# Shaping a minibinder against a Streptococcus DNA glycosylase

The target is the Streptococcus formamidopyrimidine/5-formyluracil/5-hydroxymethyluracil DNA glycosylase, a DNA repair enzyme, or possibly one domain of it.

Target sequence: MPELPEVETVRRGLEKLIIGKKISSIEIRYPKTIKTDLDEFRKEVPGQVVESMGRRGKYLLFYLTDKVLISHLRMEGKYFYYPDQVPERKHAHVFFQFEDGGTLVYEDVRKFGTMELLAPDLLEATFFLKN

The binder has 76 residues, with two helices joined by a loop.

Starting design: SLREYYLKLHKKYKKEIKKMRKELYRLEDELDAIDEETKEGRKEYKKLKKEYDKLDDKYDLYKDIAFFISYLAMIN

This is the structural model for those sequences.
Amino acid sequence: MPELPEVETVRRGLEKLIIGKKISSIEIRYPKTIKTDLDEFRKEVPGQVVESMGRRGKYLLFYLTDKVLISHLRMEGKYFYYPDQVPERKHAHVFFQFEDGGTLVYEDVRKFGTMELLAPDLLEATFFLKN
Amino acid sequence: SLREYYLKLHKKYKKEIKKMRKELYRLEDELDAIDEETKEGRKEYKKLKKEYDKLDDKYDLYKDIAFFISYLAMIN
């Protein structure tokens, strides 16, 4: 079997774990990860349902109810899903708590990964500018 | 065999990918060491960040090439 790109493997894993789940709250331990205004990010993300997962090159796309979260892992960004209790993790930076009790955790030993919240109609323009 | 040719080529790309990975980590260390609270530091950071982003794009391209070559090996 050919080896899948790392980001596509992450996309497929997340697709199986979090599609249809509603985000109840978030916790941000390393604010520099978030490229969107923090107050906007904290206000807009809770209440969103993860409708689908996408990928554009090296970016993960979380298609939410009315936003798109784009996530760049860089060298060391990783997502972990915990259906119940979240263990203490040294490099856990962003937590997405779901209404069903599960938590998606973004970890990044190097802190270079990024997250940005986009209006869906700005998605194509945003990726044009990043190329 | 053609499969063996593609597997050998894939290994060559993996070697280059490994070198770029090491350089990307080195550049991250340099970026972290720059003092962005000064005007000079912010200018230096911006310049080095452009170099880092270009190498990261090449690294990603090489990973895509390596993936495609491994696909070619699989079907032959």

The site spans the target's N-terminus (M1 to V7), helical K32, strand residues R55 and H72, and loop residues K58, R74, M75, E76, R110 and F112. All structures and outcomes here are predictions, with no experiments behind them.

Each round changes the best design so far, initially the starting design, which has no reliable bound pose. Residues are the binder's unless labelled as the target's.

## Around the target's arginine loops

Q: Round 1 tries D32→H/M74→E. Does that hurt binding?

A: No, it is predicted to help, and both changes carry forward. A pose emerges in which H32, on helix 1, hydrogen-bonds to the backbone of target R110 and rests against target K111 and F112. E74, on helix 2, has no consistent partner, but neither change is tested alone.

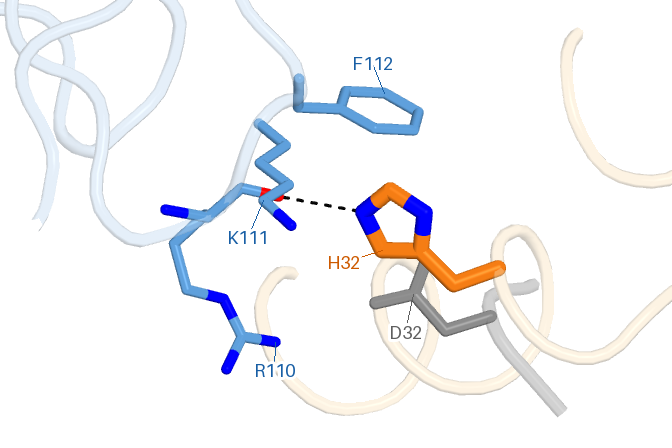
D32→H beside target R110, K111 and F112, with the old side chain gray, the new one orange and target residues blue. Throughout, dashed lines are the polar contacts of just the one model drawn; the description keeps to bonds found in a majority of the models.

Q: Give a verdict on round 2, E36→R/Y52→L/Y59→R: tighter, looser or the same?

A: Far looser, by prediction, with no dependable pose. Loop residue E36 normally forms a salt bridge with target K32, while Y52 and Y59 on helix 2 lie against target R74 and M75. Added arginines plausibly suit this positive surface poorly.

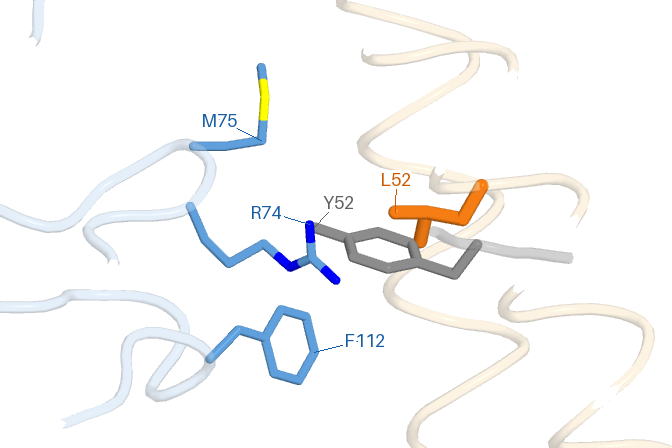
Y52→L with target R74, M75 and F112.

Q: How does round 3, E28→H/K49→T, affect the bound state?

A: The modelled complex is strongly destabilised, its pose uncertain. Removing K49 should ease repulsion from target R74, so the likelier cost is losing E28's salt bridge to target R110.

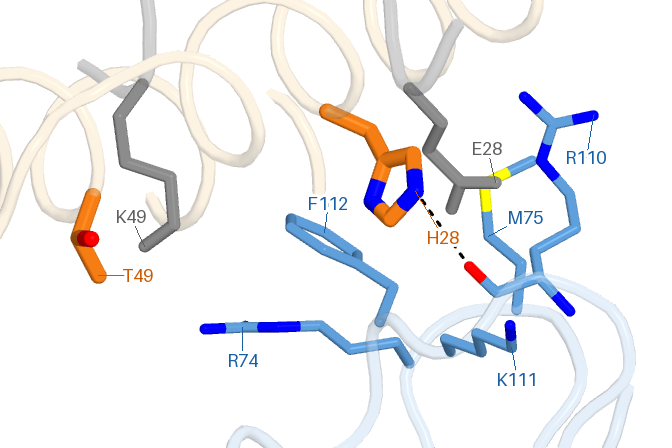
E28→H/K49→T with target R74, R110 and F112.

Q: Before ordering round 4, K49→Y, should you expect binding to suffer?

A: No, predicted binding improves, and Y49 stays. On helix 2, a positive charge near target R74 gives way to a neutral side chain that hydrogen-bonds to it. Farther along, F67, Y71 and E74 gain contacts with target L4, P2 and M1, respectively.

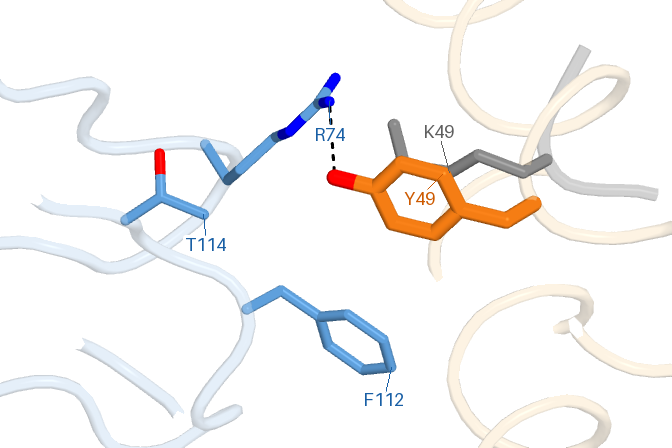
K49→Y with target R74, F112 and T114.

Q: Is round 5, Y25→W/D29→V/Y52→H, tighter, looser or the same?

A: Much looser in the model, which cannot place the binder reliably. The changes remove Y25, hydrogen-bonded to target E76; D29, paired with target R110; and Y52, resting on target R74 and F112. Any of these losses could matter.

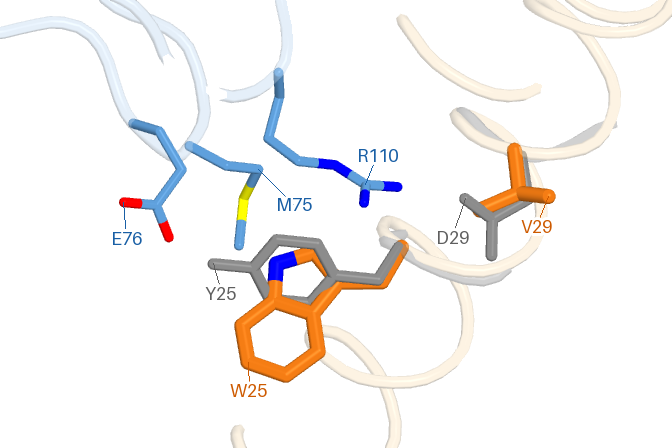
Y25→W/D29→V laid onto the earlier pose, with target M75, E76 and R110.

## Along both helices to the target's N-terminus

Q: What does round 6, R21→K/D60→W/D64→E/F67→Y, do to the bound state?

A: It is predicted to be stabilised, and all four changes are kept. K21 settles against target M75, W60 reaches target V7 as well as K58, E64 forms a salt bridge with target R55, and Y67 extends its packing to target P5. D56 also gains bonds to target K58 and H72, though E74 loses its bond to target M1. Greater reach along helix 2 may explain the gain.

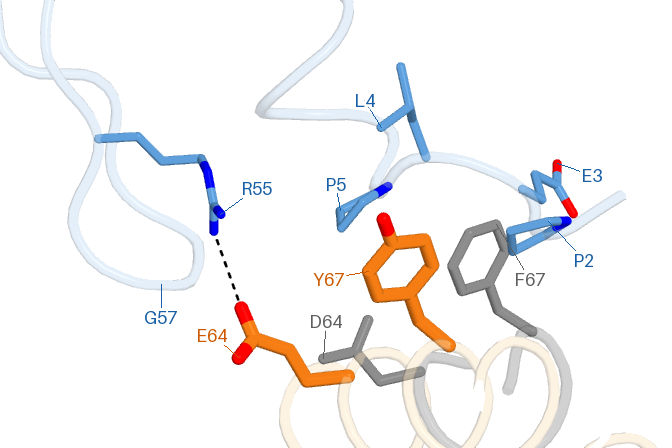
F67→Y/D64→E with target P2, E3, L4, P5 and R55.

Q: Does round 7, K14→L/E28→Q/D53→F, hurt binding?

A: Yes, predicted binding suffers badly, and no clear pose remains. K14 only grazes target E3, so the lost salt bridges, E28 to target R110 and D53 to target R74, are stronger suspects.

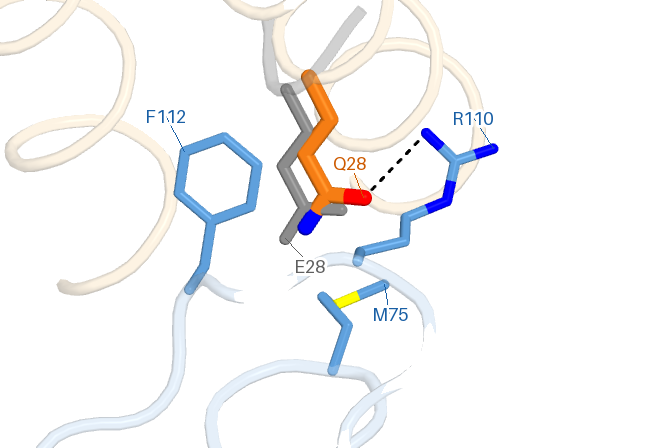
E28→Q with target M75, R110 and F112.

Q: What is your verdict on round 8, S70→A?

A: Predicted binding is about the same, so the change is not kept. Serine brushes target P2 and E3, whereas alanine sits against that proline. The hydroxyl appears dispensable.

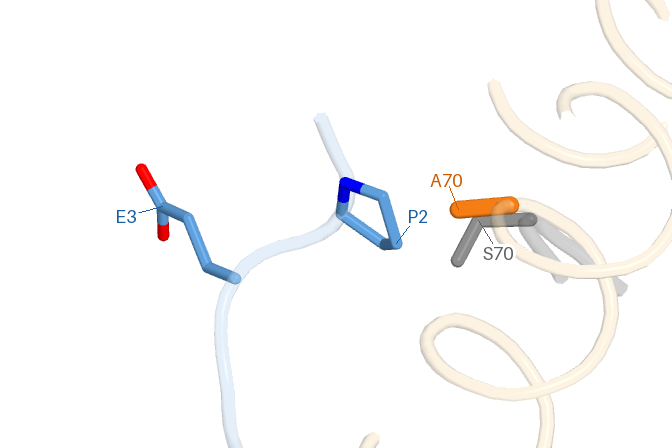
S70→A with target P2 and E3.

Q: How would you characterise the impact of round 9, L24→F/Y25→F/E28→R?

A: The computed bound state is greatly destabilised, with no settled pose. E28→R puts a positive charge by target R110, Y25→F removes the hydroxyl available to target E76, and L24→F adds bulk at target M75. Repulsion probably contributes.

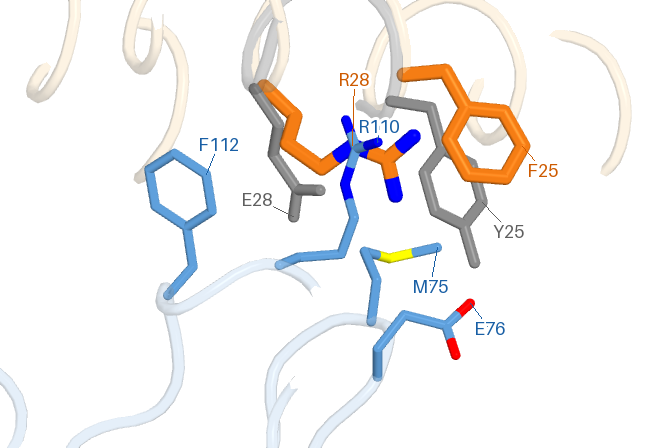
E28→R/Y25→F laid onto the earlier pose, with target M75, E76, R110 and F112.

## Facing target R74, R55 and R110

Q: Would round 10, Y45→I/Y49→V, cost any binding?

A: Yes, a great deal by prediction, leaving the pose unresolved. Y45 only skims target K32 and F112, but Y49 hydrogen-bonds to target R74, which valine's side chain cannot do. Two beta-branched residues may also weaken helix 2.

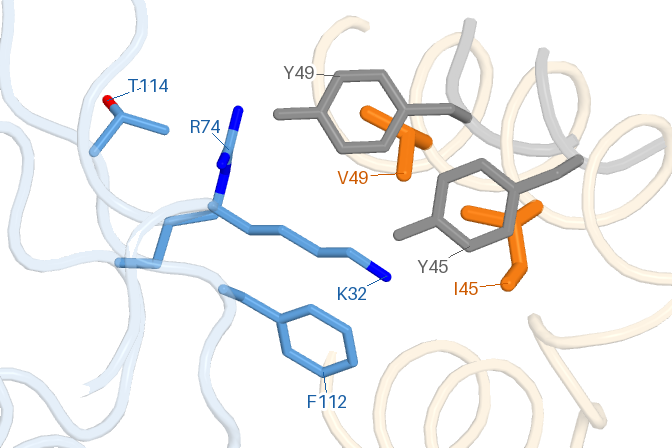
Y45→I/Y49→V with target K32, R74 and F112.

Q: Tighter, looser or the same for round 11, Y49→I/E64→W?

A: Looser, as modelled. I49 meets target F112 and W64 meets target P2, E3 and P5, but their predecessors' bonds to target R74 and R55 disappear. So do those from E36 to target K32 and D56 to target H72. The new packing apparently cannot repay these polar losses.

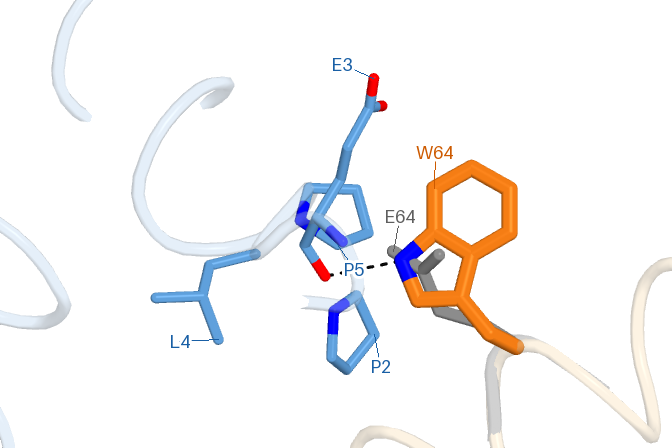
E64→W with target P2, E3, L4 and P5, the old binder laid onto the new pose.

Q: How does the bound state respond to round 12, Y25→R/E28→K/L31→V/D57→H?

A: It is predicted to be severely destabilised, without a credible pose. Two positive side chains arrive near target R110, likely repelling it. L31's packing against target F112 and D57's salt bridge to target K58 are also at stake.

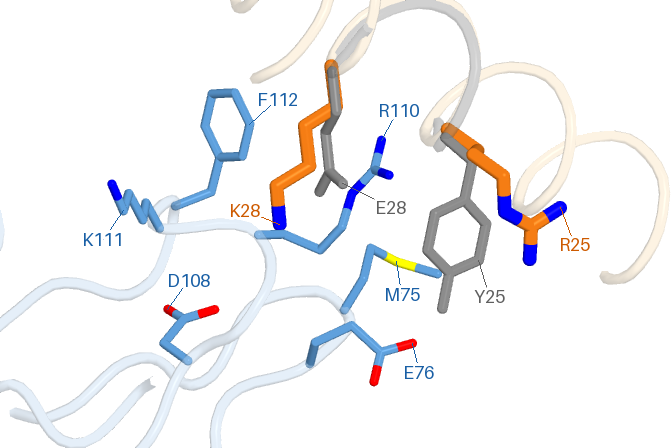
E28→K/Y25→R laid onto the earlier pose, with target M75, E76, R110 and F112.

Q: If round 13, E28→K/D53→L, goes on the order sheet, does binding suffer?

A: Yes, heavily in the prediction, which finds no firm placement. As in round 7, the acids paired with target R110 and R74 go together, so their contributions remain entangled.

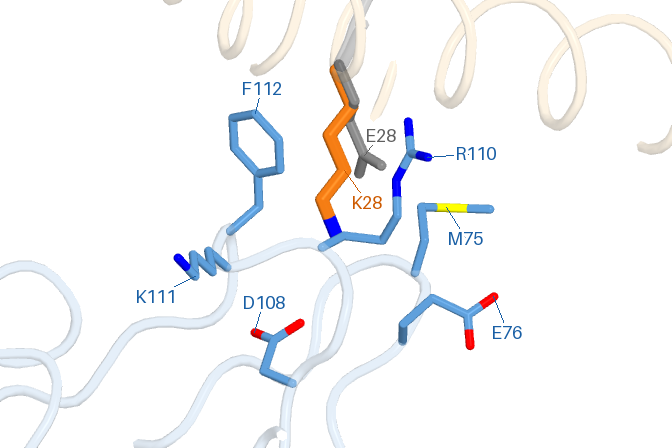
E28→K laid onto the earlier pose, with target M75, R110 and F112.

Q: Your verdict on round 14, E28→F/D29→G/Y49→L/D57→E?

A: Far looser by computation, with no trustworthy pose. Target R110 loses both acidic partners, and target R74 loses its bond from Y49. Glycine may loosen helix 1 too, while E57 at least preserves the charge that pairs with target K58.

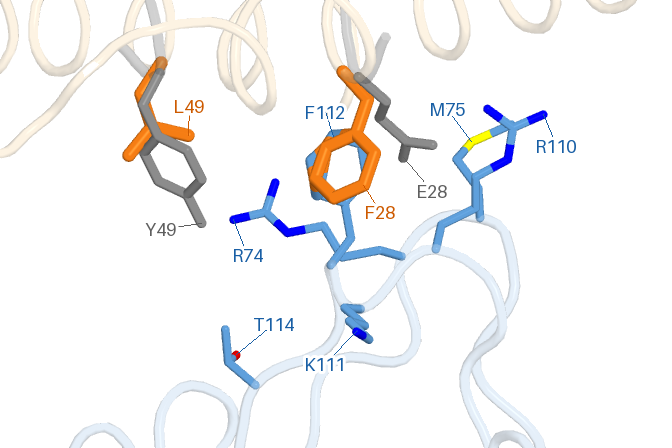
E28→F/Y49→L with target R74, M75, R110 and F112.

## From the target's N-terminus to its K58 and M75

Q: What is the impact of round 15, E28→Q/W60→Y/Y67→G, on the bound state?

A: The modelled complex is destabilised but keeps a pose. Q28 trades the salt bridge with target R110 for a hydrogen bond, Y60 holds target K58 but loses V7, and G67 gives up the packing along target P2 to P5. Since Q28 permits a pose here, it probably does not explain round 7 alone.

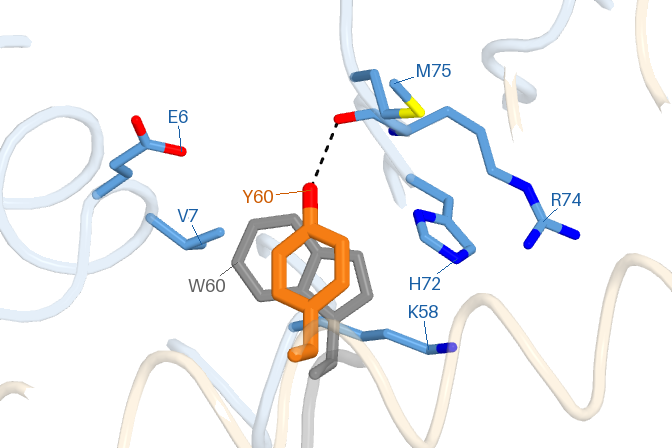
W60→Y with target E6, V7, K58 and H72.

Q: Does round 16, W60→F/E64→D/Y67→F/E74→M, harm binding?

A: Yes, predicted binding falls sharply and the pose becomes uncertain. Side chains shrink beside target V7, R55 and P5, and an acid leaves the target's N-terminus. D64 and F67 allow a pose in round 4, which points toward F60, M74 or the combination.

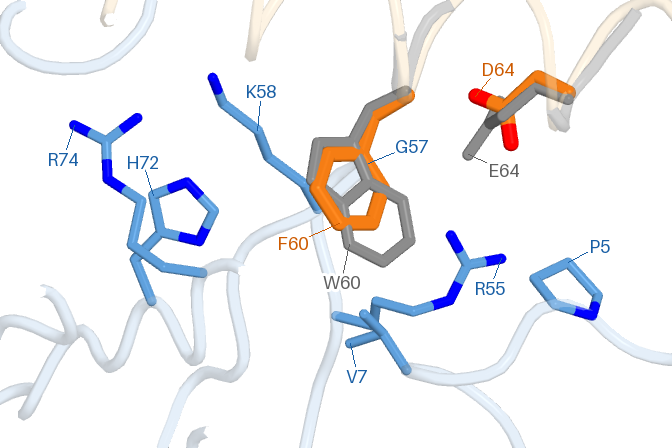
W60→F/E64→D laid onto the earlier pose, with target V7, R55 and K58.

Q: Is round 17, M20→A/S70→A/Y71→V, tighter, looser or the same?

A: Tighter, by prediction, and all three changes carry forward. A70 and V71 nestle against target P2, replacing glancing contacts, and E74 regains its hydrogen bond to the backbone of target M1. S70→A alone is neutral, so V71 may help, though position 20 could contribute despite having no lasting contact.

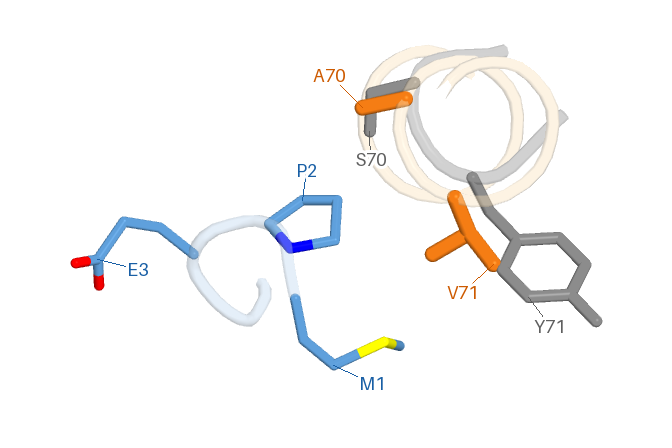
S70→A/Y71→V with target M1, P2 and E3.

Q: How would you characterise the bound state after round 18, Y25→D?

A: Greatly destabilised in the model, with no reliable pose. This single change isolates Y25, which lies against target M75, E76 and R110 and hydrogen-bonds to that glutamate. Aspartate lacks the ring and may repel target E76.

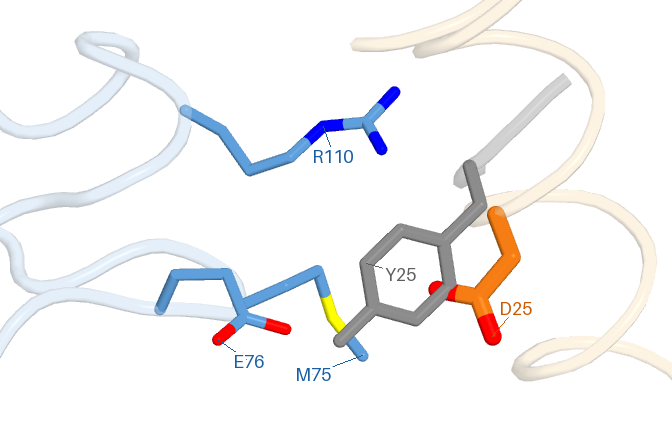
Y25→D with target M75, E76 and R110.

Q: Before ordering round 19, L31→W/D56→E/W60→D, should you expect a penalty?

A: Yes, a large predicted one, although a pose survives. E56 keeps the salt bridge to target R74 but loses target K58 and H72. D60 pairs with target K58 but abandons target E6, V7 and H72. W31 still meets target F112, while H32 loses that contact and E64 loses target R55. Charge alone seems a poor substitute for fit.

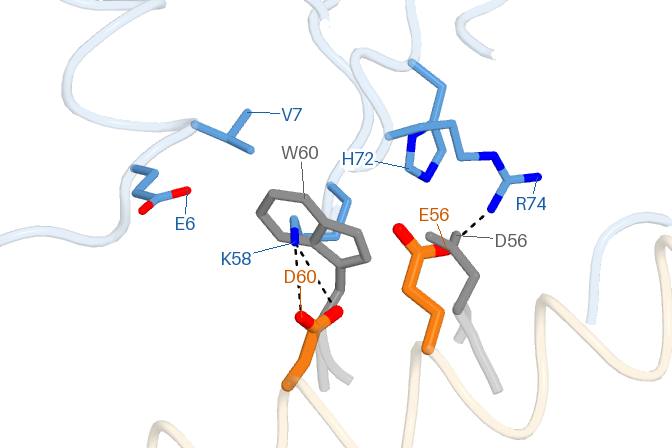
D56→E/W60→D with target E6, V7, K58, H72 and R74.

## The whole interface

The best design comes from round 17 and is predicted to bind far better than the start. It carries M20→A/R21→K/D32→H/K49→Y/D60→W/D64→E/F67→Y/S70→A/Y71→V/M74→E.

Final sequence: SLREYYLKLHKKYKKEIKKAKKELYRLEDELHAIDEETKEGRKEYKKLYKEYDKLDDKYWLYKEIAYFIAVLAEIN

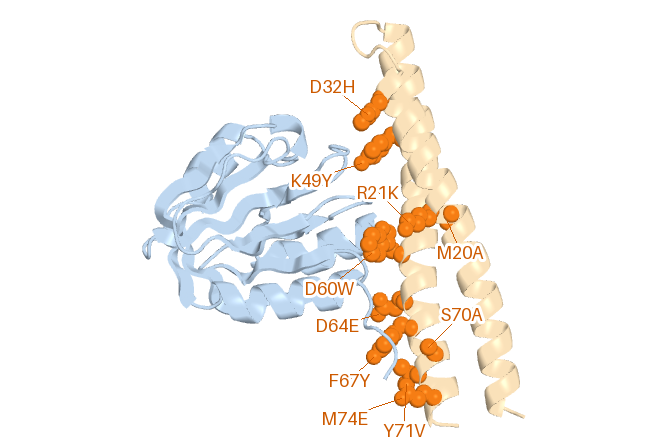
The final complex, with the target pale blue, the binder pale orange and side chains that differ from the start as orange spheres.

The predictions favor acids placed against the target's positive residues: E28 and D29 at target R110, D53 and D56 at target R74, D56 and D57 at target K58, E64 at target R55, and E36 at target K32.

They also favor rings among those charges. Single changes support Y25 at target M75, E76 and R110, and Y49 at target R74. Grouped changes suggest H32 and Y52 by target F112, a broad W60 by target V7 and K58, and Y67 along target P2 to P5. At the target's N-terminus, the favored design offers small nonpolar A70 and V71 and hydrogen-bonding E74.

The predictions argue against positive charges facing the target's arginines, swapping polar partners for purely hydrophobic ones, and shrinking the aromatic side chains at positions 25, 60 and 67.